Client: The target is the Sporulation initiation factor Spo0A C-terminal domain-containing protein from Lachnospiraceae.

Target sequence: MDEIHKLLWRIGLRPNYVGYHYLAYAIKLVTEDETYLFNVTKRLYPEIASHSGTKVKNVERAIRSLITNYWDQFGGSYLSHLFGCPIVTKPYTREFIAILANILKLNTYV

Starting minibinder: MSAKELMEQLLKSPEEAKEYVDSGKASSSEKLILMIIIRQLKDAAKIIAKNPKDPDAQAALKKYVKEMAKLGEEYDEILKEYEKEIAQQ

Folding the sequences together gives this model.
């Protein structure tokens, strides 16, 4: 969790948004079991919703809204740098989670 | 493989990148990362193509767009199916 929060703060995300905590937990689950990325609506979001005591639709909406706000504010420049590849259009929710999990996987030298 | 390494392999030889995936050496997350890279490169090519008025940008654009279009052609069917699946979620 500490490395996940460090990454989210590094790219400009802050914990004052509800979607922040859902996204952080999503990344944790994906780093533990990448198969969550291939069943987001039937596994990933329900697990986050259960952990957070909320509805699946609330989780999905909050994460998507956070990504849209991130993209509108920052675009893809810094995220491209961290990822190592161009990110020129807004990623889908599953893609954004996958990109951040990938960045963490390759930067775990601590 | 890192995302940068996957992209470099894809741009150097789409055939070798496809073999990496088809041979079963690529993890499920690496396959998803590769699809993300392909989609972003195709979108970048479209953006570059729409800004054709700078002569220096046109020269760079022609080379980059040609390579990006080649990648899209080899993966068009797979990318279309990917976009259907990813957009439904």
């Amino acid at each position: 969790m500490d490395e996940i929060h460090k990454l989210l703060w590094r790219i400009g995300l802050r914990p004052n948004y509800v979607g922040y905590h859902y996204l952080a937990y999503a990344i944790k689950l994906v780093t533990e079991d990448e198969t969550y990325l291939f069943n987001v609506t039937k596994r990933l979001y329900p697990e986050i919703a259960s952990h957070s005591g909320t509805k699946v639709k609330n989780v999905e909406r909050a994460i998507r809204s956070l990504i849209t706000n991130y993209w509108d504010q920052f675009g893809g420049s810094y995220l491209s740098h961290l990822f190592g590849c161009p990110i020129v259009t807004k990623p889908y929710t599953r893609e954004f989670i996958a990109i951040l999990a990938n960045i963490l996987k390759l930067n775990t030298y601590v | 493989m890192s995302a940068k390494e996957l992209m470099e392999q894809l741009l150097k030889s789409p055939e070798e990148a496809k073999e990496y995936v088809d041979s079963g050496k690529a993890s499920s997350s690496e396959k998803l990362i590769l699809m993300i890279i392909i989609r972003q490169l195709k979108d970048a090519a479209k953006i570059i193509a729409k800004n054709p008025k700078d002569p220096d940008a046109q020269a760079a654009l022609k080379k980059y767009v040609k390579e990006m279009a080649k990648l899209g052609e080899e993966y068009d069917e797979i990318l279309k199916e990917y976009e259907k699946e990813i957009a439904q979620q």

Consultant: All structures and shifts in binding here are computed predictions, with no measurement to confirm them.

Client: The first trial is Met7Ala/Gln40Glu. Binder Met7 rests on target Cys85 and Pro86, while Gln40 lies against target Ile87 and hydrogen-bonds to Val88 and Thr89. What happens?

Consultant: The design is far less likely to bind, by the model, and has no reliable pose. Alanine shortens a hydrophobic side chain, and glutamate cannot donate hydrogen bonds as glutamine does. Either could be responsible.

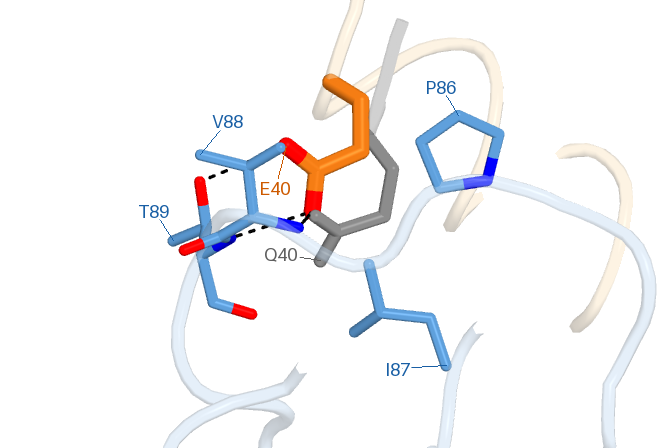
Gln40Glu beside target Pro86 to Thr89, with the old side chain gray, the new one orange and target residues blue. Dashes in these pictures mark polar contacts in a single prediction; only those that persist from model to model count as bonds in the text.

Client: And Met7Ile/Gln40Val, at those same contacts?

Consultant: Predicted binding again falls steeply, with no dependable placement. Position 7 stays hydrophobic, but valine lacks glutamine's reach and polar tip, which may matter along this target loop.

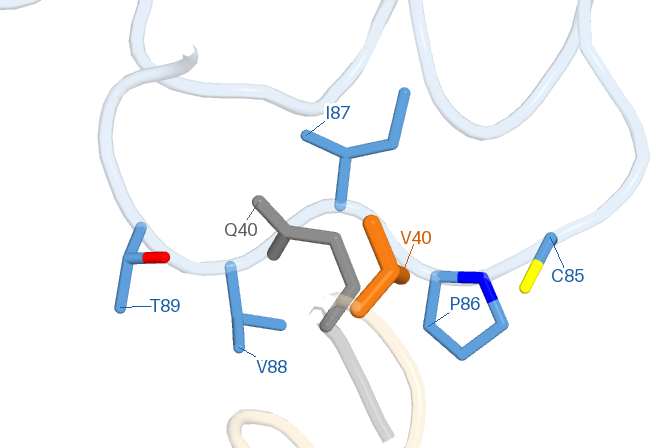
Gln40Val beside target Cys85 to Thr89.

Client: Next is Arg39Lys/Asp43Tyr/Gln89Ser. Arg39 meets target Glu95, Tyr92 and the Lys90 backbone, Asp43 hydrogen-bonds to target Thr89, and Gln89 touches target Val40 and Thr41.

Consultant: The model makes this less likely to bind. Lys39 keeps only the Glu95 salt bridge, Tyr43 touches Thr89 without bonding, and Ser89 has no lasting contact. The thinner polar network probably contributes.

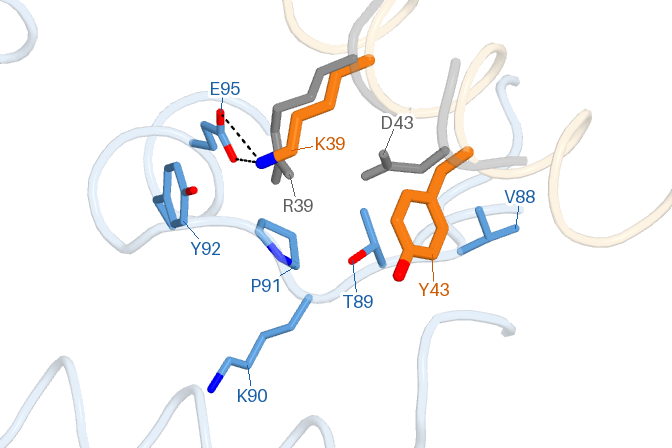
Arg39Lys/Asp43Tyr with target Val88 to Tyr92 and Glu95.

Client: What about Ser28Arg/Asp43Gly? Ser28 touches target Phe38 and bonds through the backbone to Glu34, and Asp43 has its bond to target Thr89.

Consultant: Binding is about as likely as before, by the model. Arg28 still touches Phe38, while Gly43 only grazes the loop. Both Asp43's and Gln40's side-chain bonds to Thr89 disappear, so they seem dispensable.

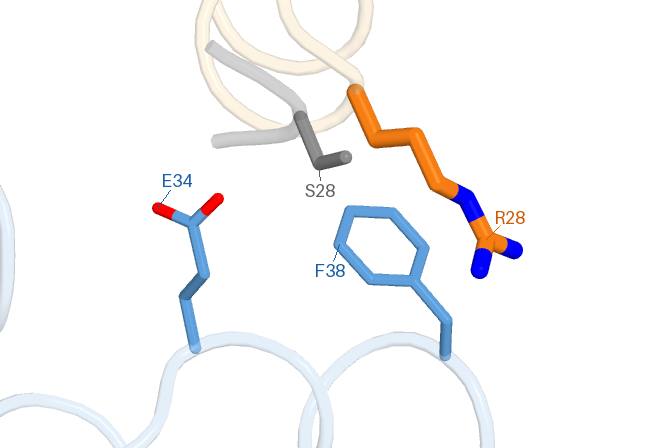
Ser28Arg near target Glu34 and Phe38.

Client: Lys70Glu/Ile86Glu? Binder Lys70 makes no regular contact, and Ile86 lies against target Tyr92, Arg94 and Glu95.

Consultant: The prediction hardly moves. Glu86 keeps Tyr92 and forms a salt bridge with Arg94, perhaps just compensating for lost packing. Glu70 stays off the interface.

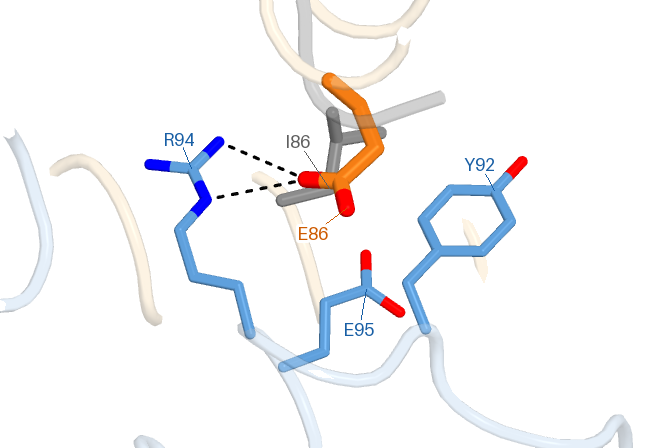
Ile86Glu with target Tyr92, Arg94 and Glu95.

Client: Then comes Ser29Ile/Ala44Val/Tyr82Lys. Ser29 contacts target Glu34, Ala44 touches Val88, and Tyr82 hydrogen-bonds to Glu95.

Consultant: This one is less likely to bind, by the model. Ile29 reaches target Leu37, Ala101 and Asn102, and Val44 keeps Val88, but Lys82 loses contact. The binder shifts, and its Ile33, Ile37 and Ile47 each lose a partner, which may outweigh the gains.

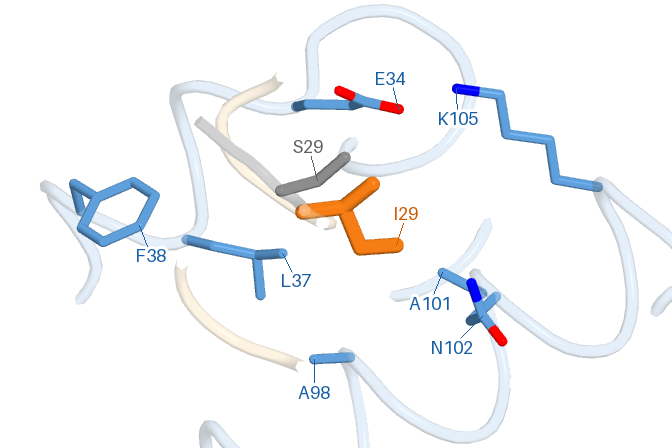
Ser29Ile among target Glu34, Leu37, Ala101 and Asn102.

Client: How does Ile33Met/Asp43His fare? Ile33 sits against target Phe83, Ala98 and Asn102, and Asp43 bonds to Thr89.

Consultant: The model sees no real difference. Met33 covers the same three residues, suggesting room for another hydrophobic shape, and His43 touches Thr89 without a bond.

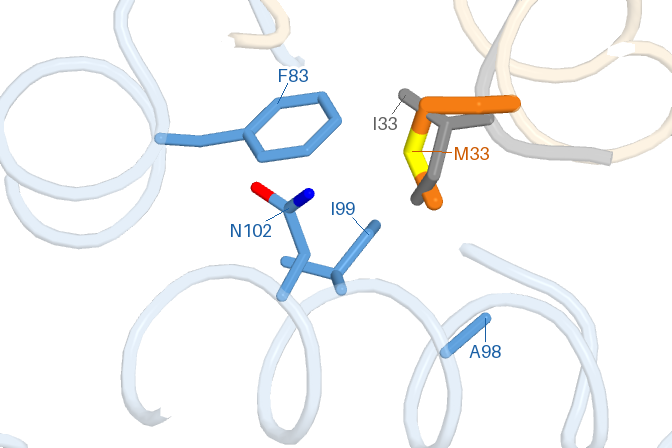
Ile33Met with target Phe83, Ala98, Ile99 and Asn102.

Client: And Ser28Met/Leu61Gly? Ser28 contacts target Glu34 and Phe38, while binder Leu61 has no steady partner on the target.

Consultant: The pair is more likely to bind, by the model, and replaces the starting design as the template. Met28 lies on Phe38, and binder Tyr82 leaves Glu95 to join it. Binder Glu83 also reaches Phe38 and pairs with Arg94. Covering that aromatic ring plausibly helps, though an indirect effect of Gly61 cannot be excluded.

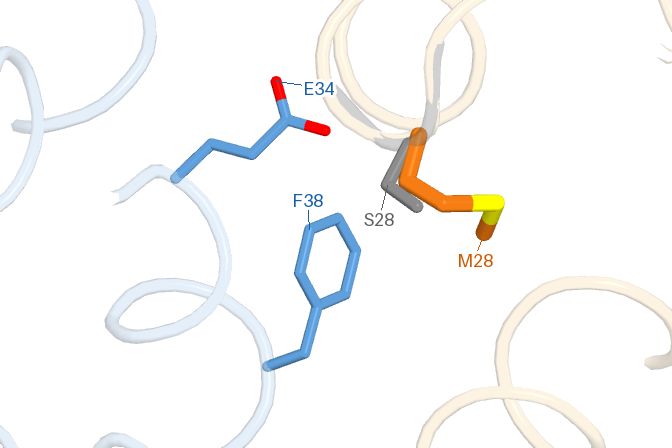
Ser28Met beside target Glu34 and Phe38.

Client: On that template, what of Ile33Thr/Ile86Ala? Ile33 touches target Phe83 and Asn102, and Ile86 now touches Thr35.

Consultant: The predicted chance of binding drops. Thr33 keeps only Phe83, and Ala86 trades its packing for a backbone bond to target Asn39. Reduced hydrophobic contact is a possible cause, but the two changes are not separated.

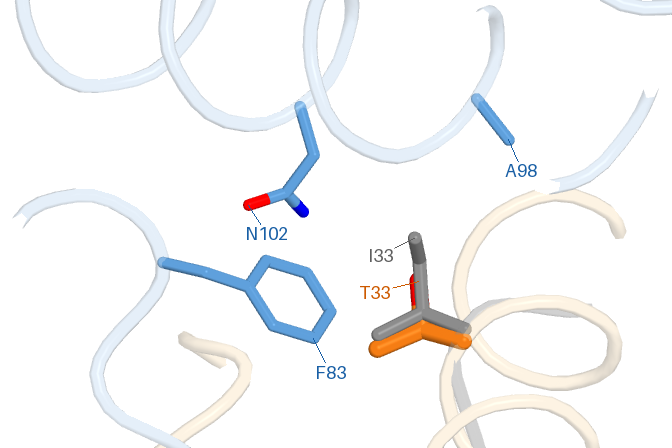
Ile33Thr with target Phe83, Ala98 and Asn102.

Client: Leu32Tyr/Leu79Ala/Glu83Met? Leu32 contacts target Leu37, Phe38 and Arg94, Leu79 brushes Phe38, and Glu83 touches Phe38 while pairing with Arg94.

Consultant: By the model, it is less likely to bind. Tyr32 adds target Glu95 and Ala98, but Ala79 touches nothing, Met83 keeps Phe38 without the salt bridge, and binder Tyr82 leaves Phe38. Those losses may exceed what the larger ring adds.

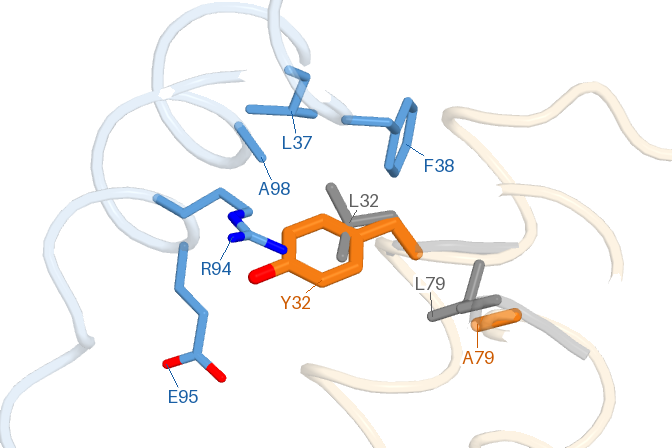
Leu32Tyr/Leu79Ala with target Leu37, Phe38, Arg94, Glu95 and Ala98.

Client: Next, Ile36Lys/Ile37Trp. Ile36 rests on target Glu95 and Ile99, and Ile37 on Phe83 and Cys85.

Consultant: Binding becomes far less likely, by the model, and no convincing pose emerges. A charge and a bulky ring in the middle of the interface could each disrupt close hydrophobic packing.

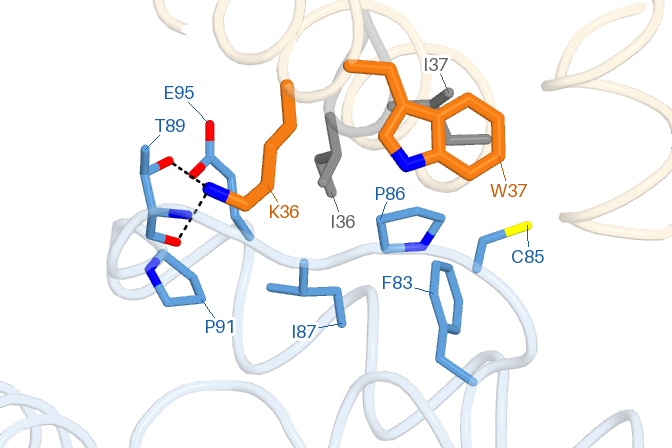
Ile36Lys/Ile37Trp near target Phe83, Cys85 and Glu95.

Client: What about Ala3Leu/Met28Gln? Ala3 touches target Phe83, and Met28 lies on Phe38.

Consultant: The model predicts a large loss. Gln28 keeps Phe38, but the pose shifts, Leu3 only skims target Asn102 and Lys105, and binder Lys4 and Met7 lose Gly84 and Pro86. Leucine may be too big for the first helix to seat, although Gln28 could share the blame.

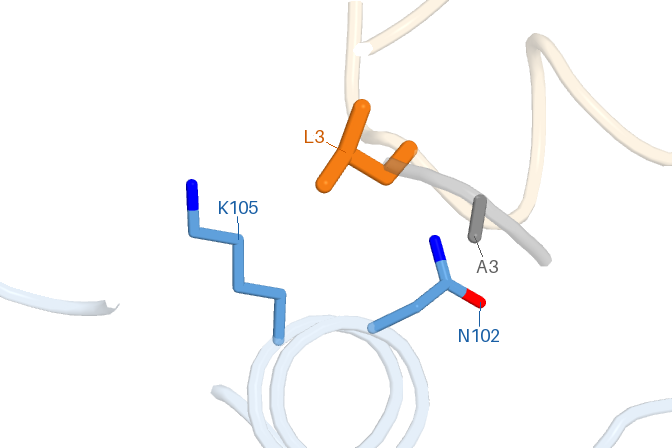
Ala3Leu near target Asn102 and Lys105, with the old binder laid onto the new pose.

Client: Tyr82His/Glu83Phe? Both binder residues touch target Phe38, and Glu83 also pairs with Arg94.

Consultant: That is less likely to bind, by the model. His82 loses contact, and Phe83 on the binder keeps Phe38 but cannot form the salt bridge. Both replacements of Glu83 accompany a decline, hinting that its charge is useful.

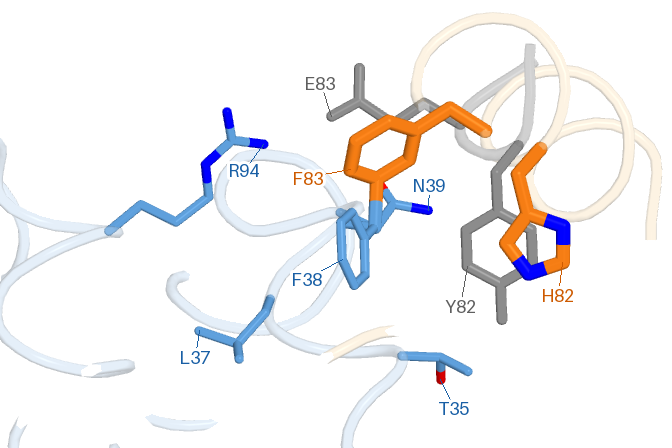
Tyr82His/Glu83Phe near target Phe38 and Arg94.

Client: And Met7Tyr/Glu16Lys/Ile86Ala? Met7 lies on target Cys85 and Pro86, Glu16 has no stable contact, and Ile86 touches Thr35.

Consultant: Modelled binding declines. Tyr7 keeps both partners, while Lys16 and Ala86 have none. The contacts give no clear explanation.

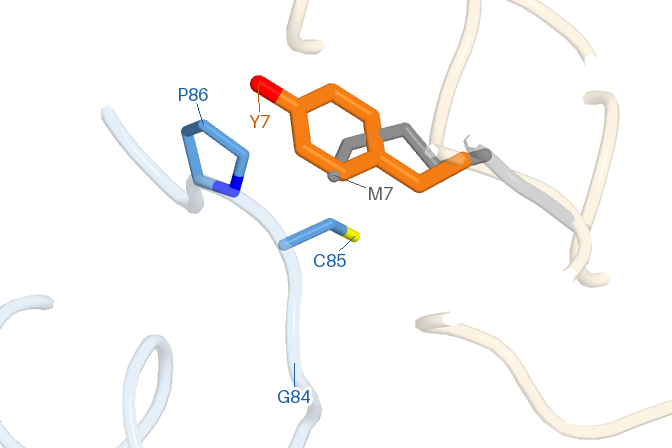
Met7Tyr beside target Gly84, Cys85 and Pro86.

Client: Now Ser29Leu/Gly72Glu. Ser29 only brushes target Glu34 and Phe38, and binder Gly72 makes no regular contact.

Consultant: The model rates it more likely to bind, so it becomes the template. Leu29 bonds through the backbone to Glu34 and packs against it, Ala98, Ala101 and Asn102. Glu72 stays off the target, so filling that patch is the probable benefit. Ile29 reaches a similar patch without a gain, but has a different shape and different accompanying changes.

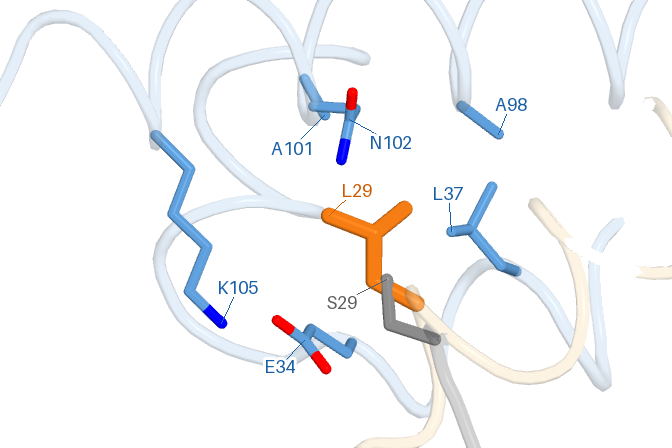
Ser29Leu among target Glu34, Ala98, Ala101 and Asn102.

Client: What does Ile36Lys/Leu79Val do? Ile36 contacts target Glu95 and Ile99, and Leu79 now rests on Phe38.

Consultant: It is far less likely to bind, by the model. Lys36 loses Ile99 and touches Glu95 without a salt bridge, while Val79 scarcely reaches Phe38. Both trials with Lys36 fall sharply, suggesting this site needs a hydrophobic residue despite the nearby acid.

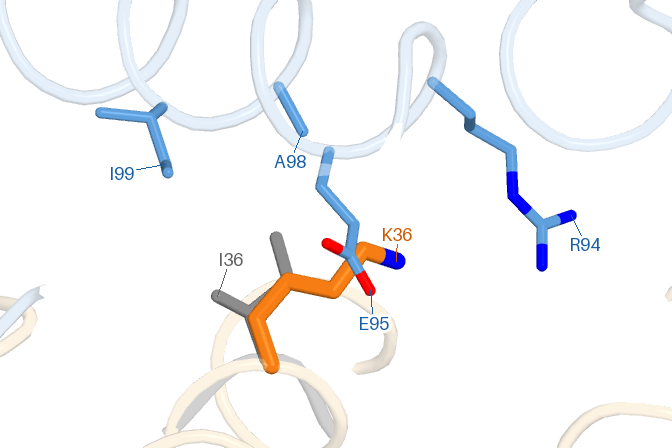
Ile36Lys with target Arg94, Glu95, Ala98 and Ile99.

Client: Asp43Asn/Tyr82Val/Ile86Ala? Asp43 bonds to target Thr89, Tyr82 no longer has a steady contact, and Ile86 touches Thr35.

Consultant: This combination is more likely to bind, by the model, and is the new template. Asn43 keeps the Thr89 bond without a charge, Val82 packs against Phe38, and Ala86 just grazes the target. Binder Ile36 also gains target Phe83. Better packing may explain it, but no single change can be credited, and Ala86 also appears in two declines.

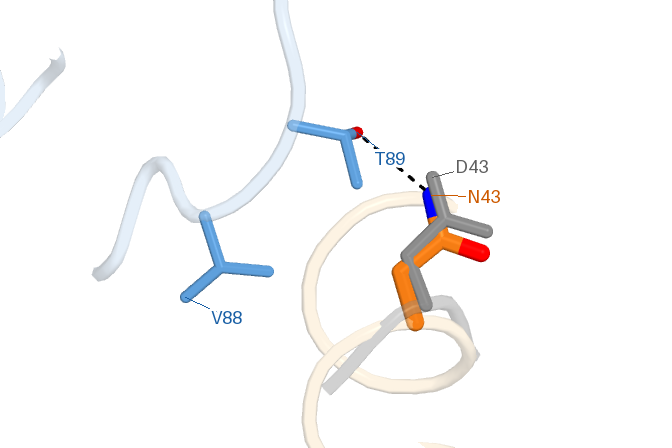
Asp43Asn beside target Val88 and Thr89.

Client: And Met7Tyr/Ile33Thr? Met7 contacts target Cys85 and Pro86, and Ile33 contacts Phe83, Ala98 and Asn102.

Consultant: Predicted binding is essentially unchanged. Tyr7 holds both partners, while Thr33 keeps Phe83 and hydrogen-bonds to Asn102, perhaps offsetting lost packing. Neither change seems harmful in every setting.

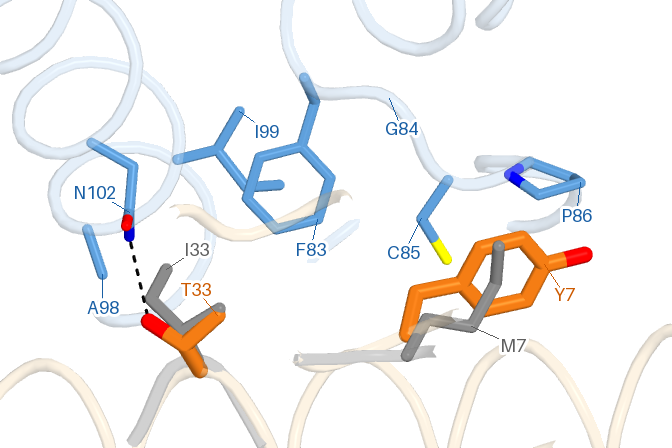
Met7Tyr/Ile33Thr near target Phe83 to Pro86, Ala98 and Asn102.

Client: Ala44Leu/Asn51Gln? Ala44 touches target Val88, and binder Asn51 has no lasting contact.

Consultant: It is neither more nor less likely to bind, by the model. Leu44 adds target Pro86, and Gln51 stays off the interface. Extra contact at this edge apparently adds little.

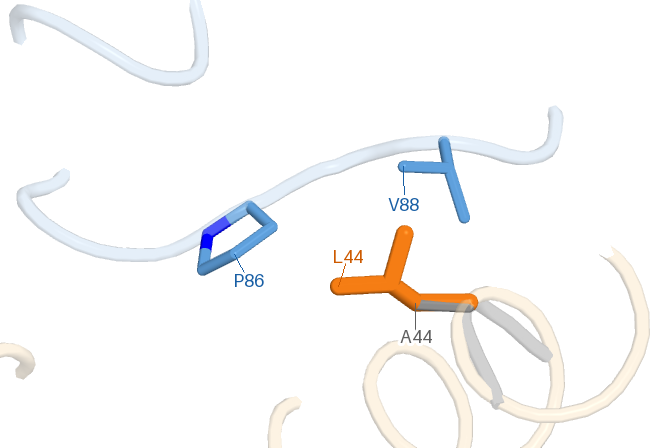
Ala44Leu beside target Pro86 and Val88.

Client: Which design is best overall?

Consultant: The current template, carrying Ser28Met/Ser29Leu/Asp43Asn/Leu61Gly/Gly72Glu/Tyr82Val/Ile86Ala. By the model, it is far more likely to bind than the start, and its interface is predicted with confidence.

Final sequence: MSAKELMEQLLKSPEEAKEYVDSGKASMLEKLILMIIIRQLKNAAKIIAKNPKDPDAQAAGKKYVKEMAKLEEEYDEILKEVEKEAAQQ

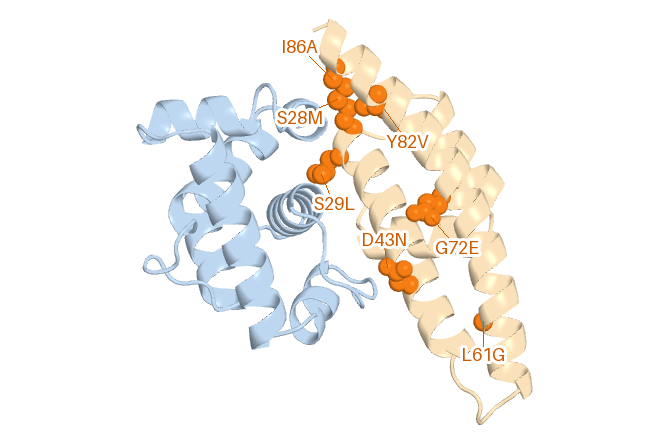
The final complex, with the target pale blue, the binder pale orange and side chains that differ from the start as orange spheres.

Client: So what does this target want from a binder?

Consultant: The predictions favor a hydrophobic face on the binder's third helix: Leu29, Leu32, Ile33, Ile36 and Ile37 against target Leu37, Phe83, Cys85, Ala98, Ile99 and Ala101. Binder Met28, Leu79 and Val82 cover target Phe38. On the first helix, they favor a small residue at 3 and a large hydrophobic one at 7.

Around that core, they favor binder Arg39 pairing with target Glu95, Glu83 pairing with Arg94, and Gln40 bonding to the backbone at Val88 and Thr89. Binder positions 33, 43, 44 and 86 appear more forgiving.

They disfavor lysine at 36, replacing Gln40 or Glu83, and added bulk at 3 or 37. Because every trial combines changes, these are inferences about individual positions.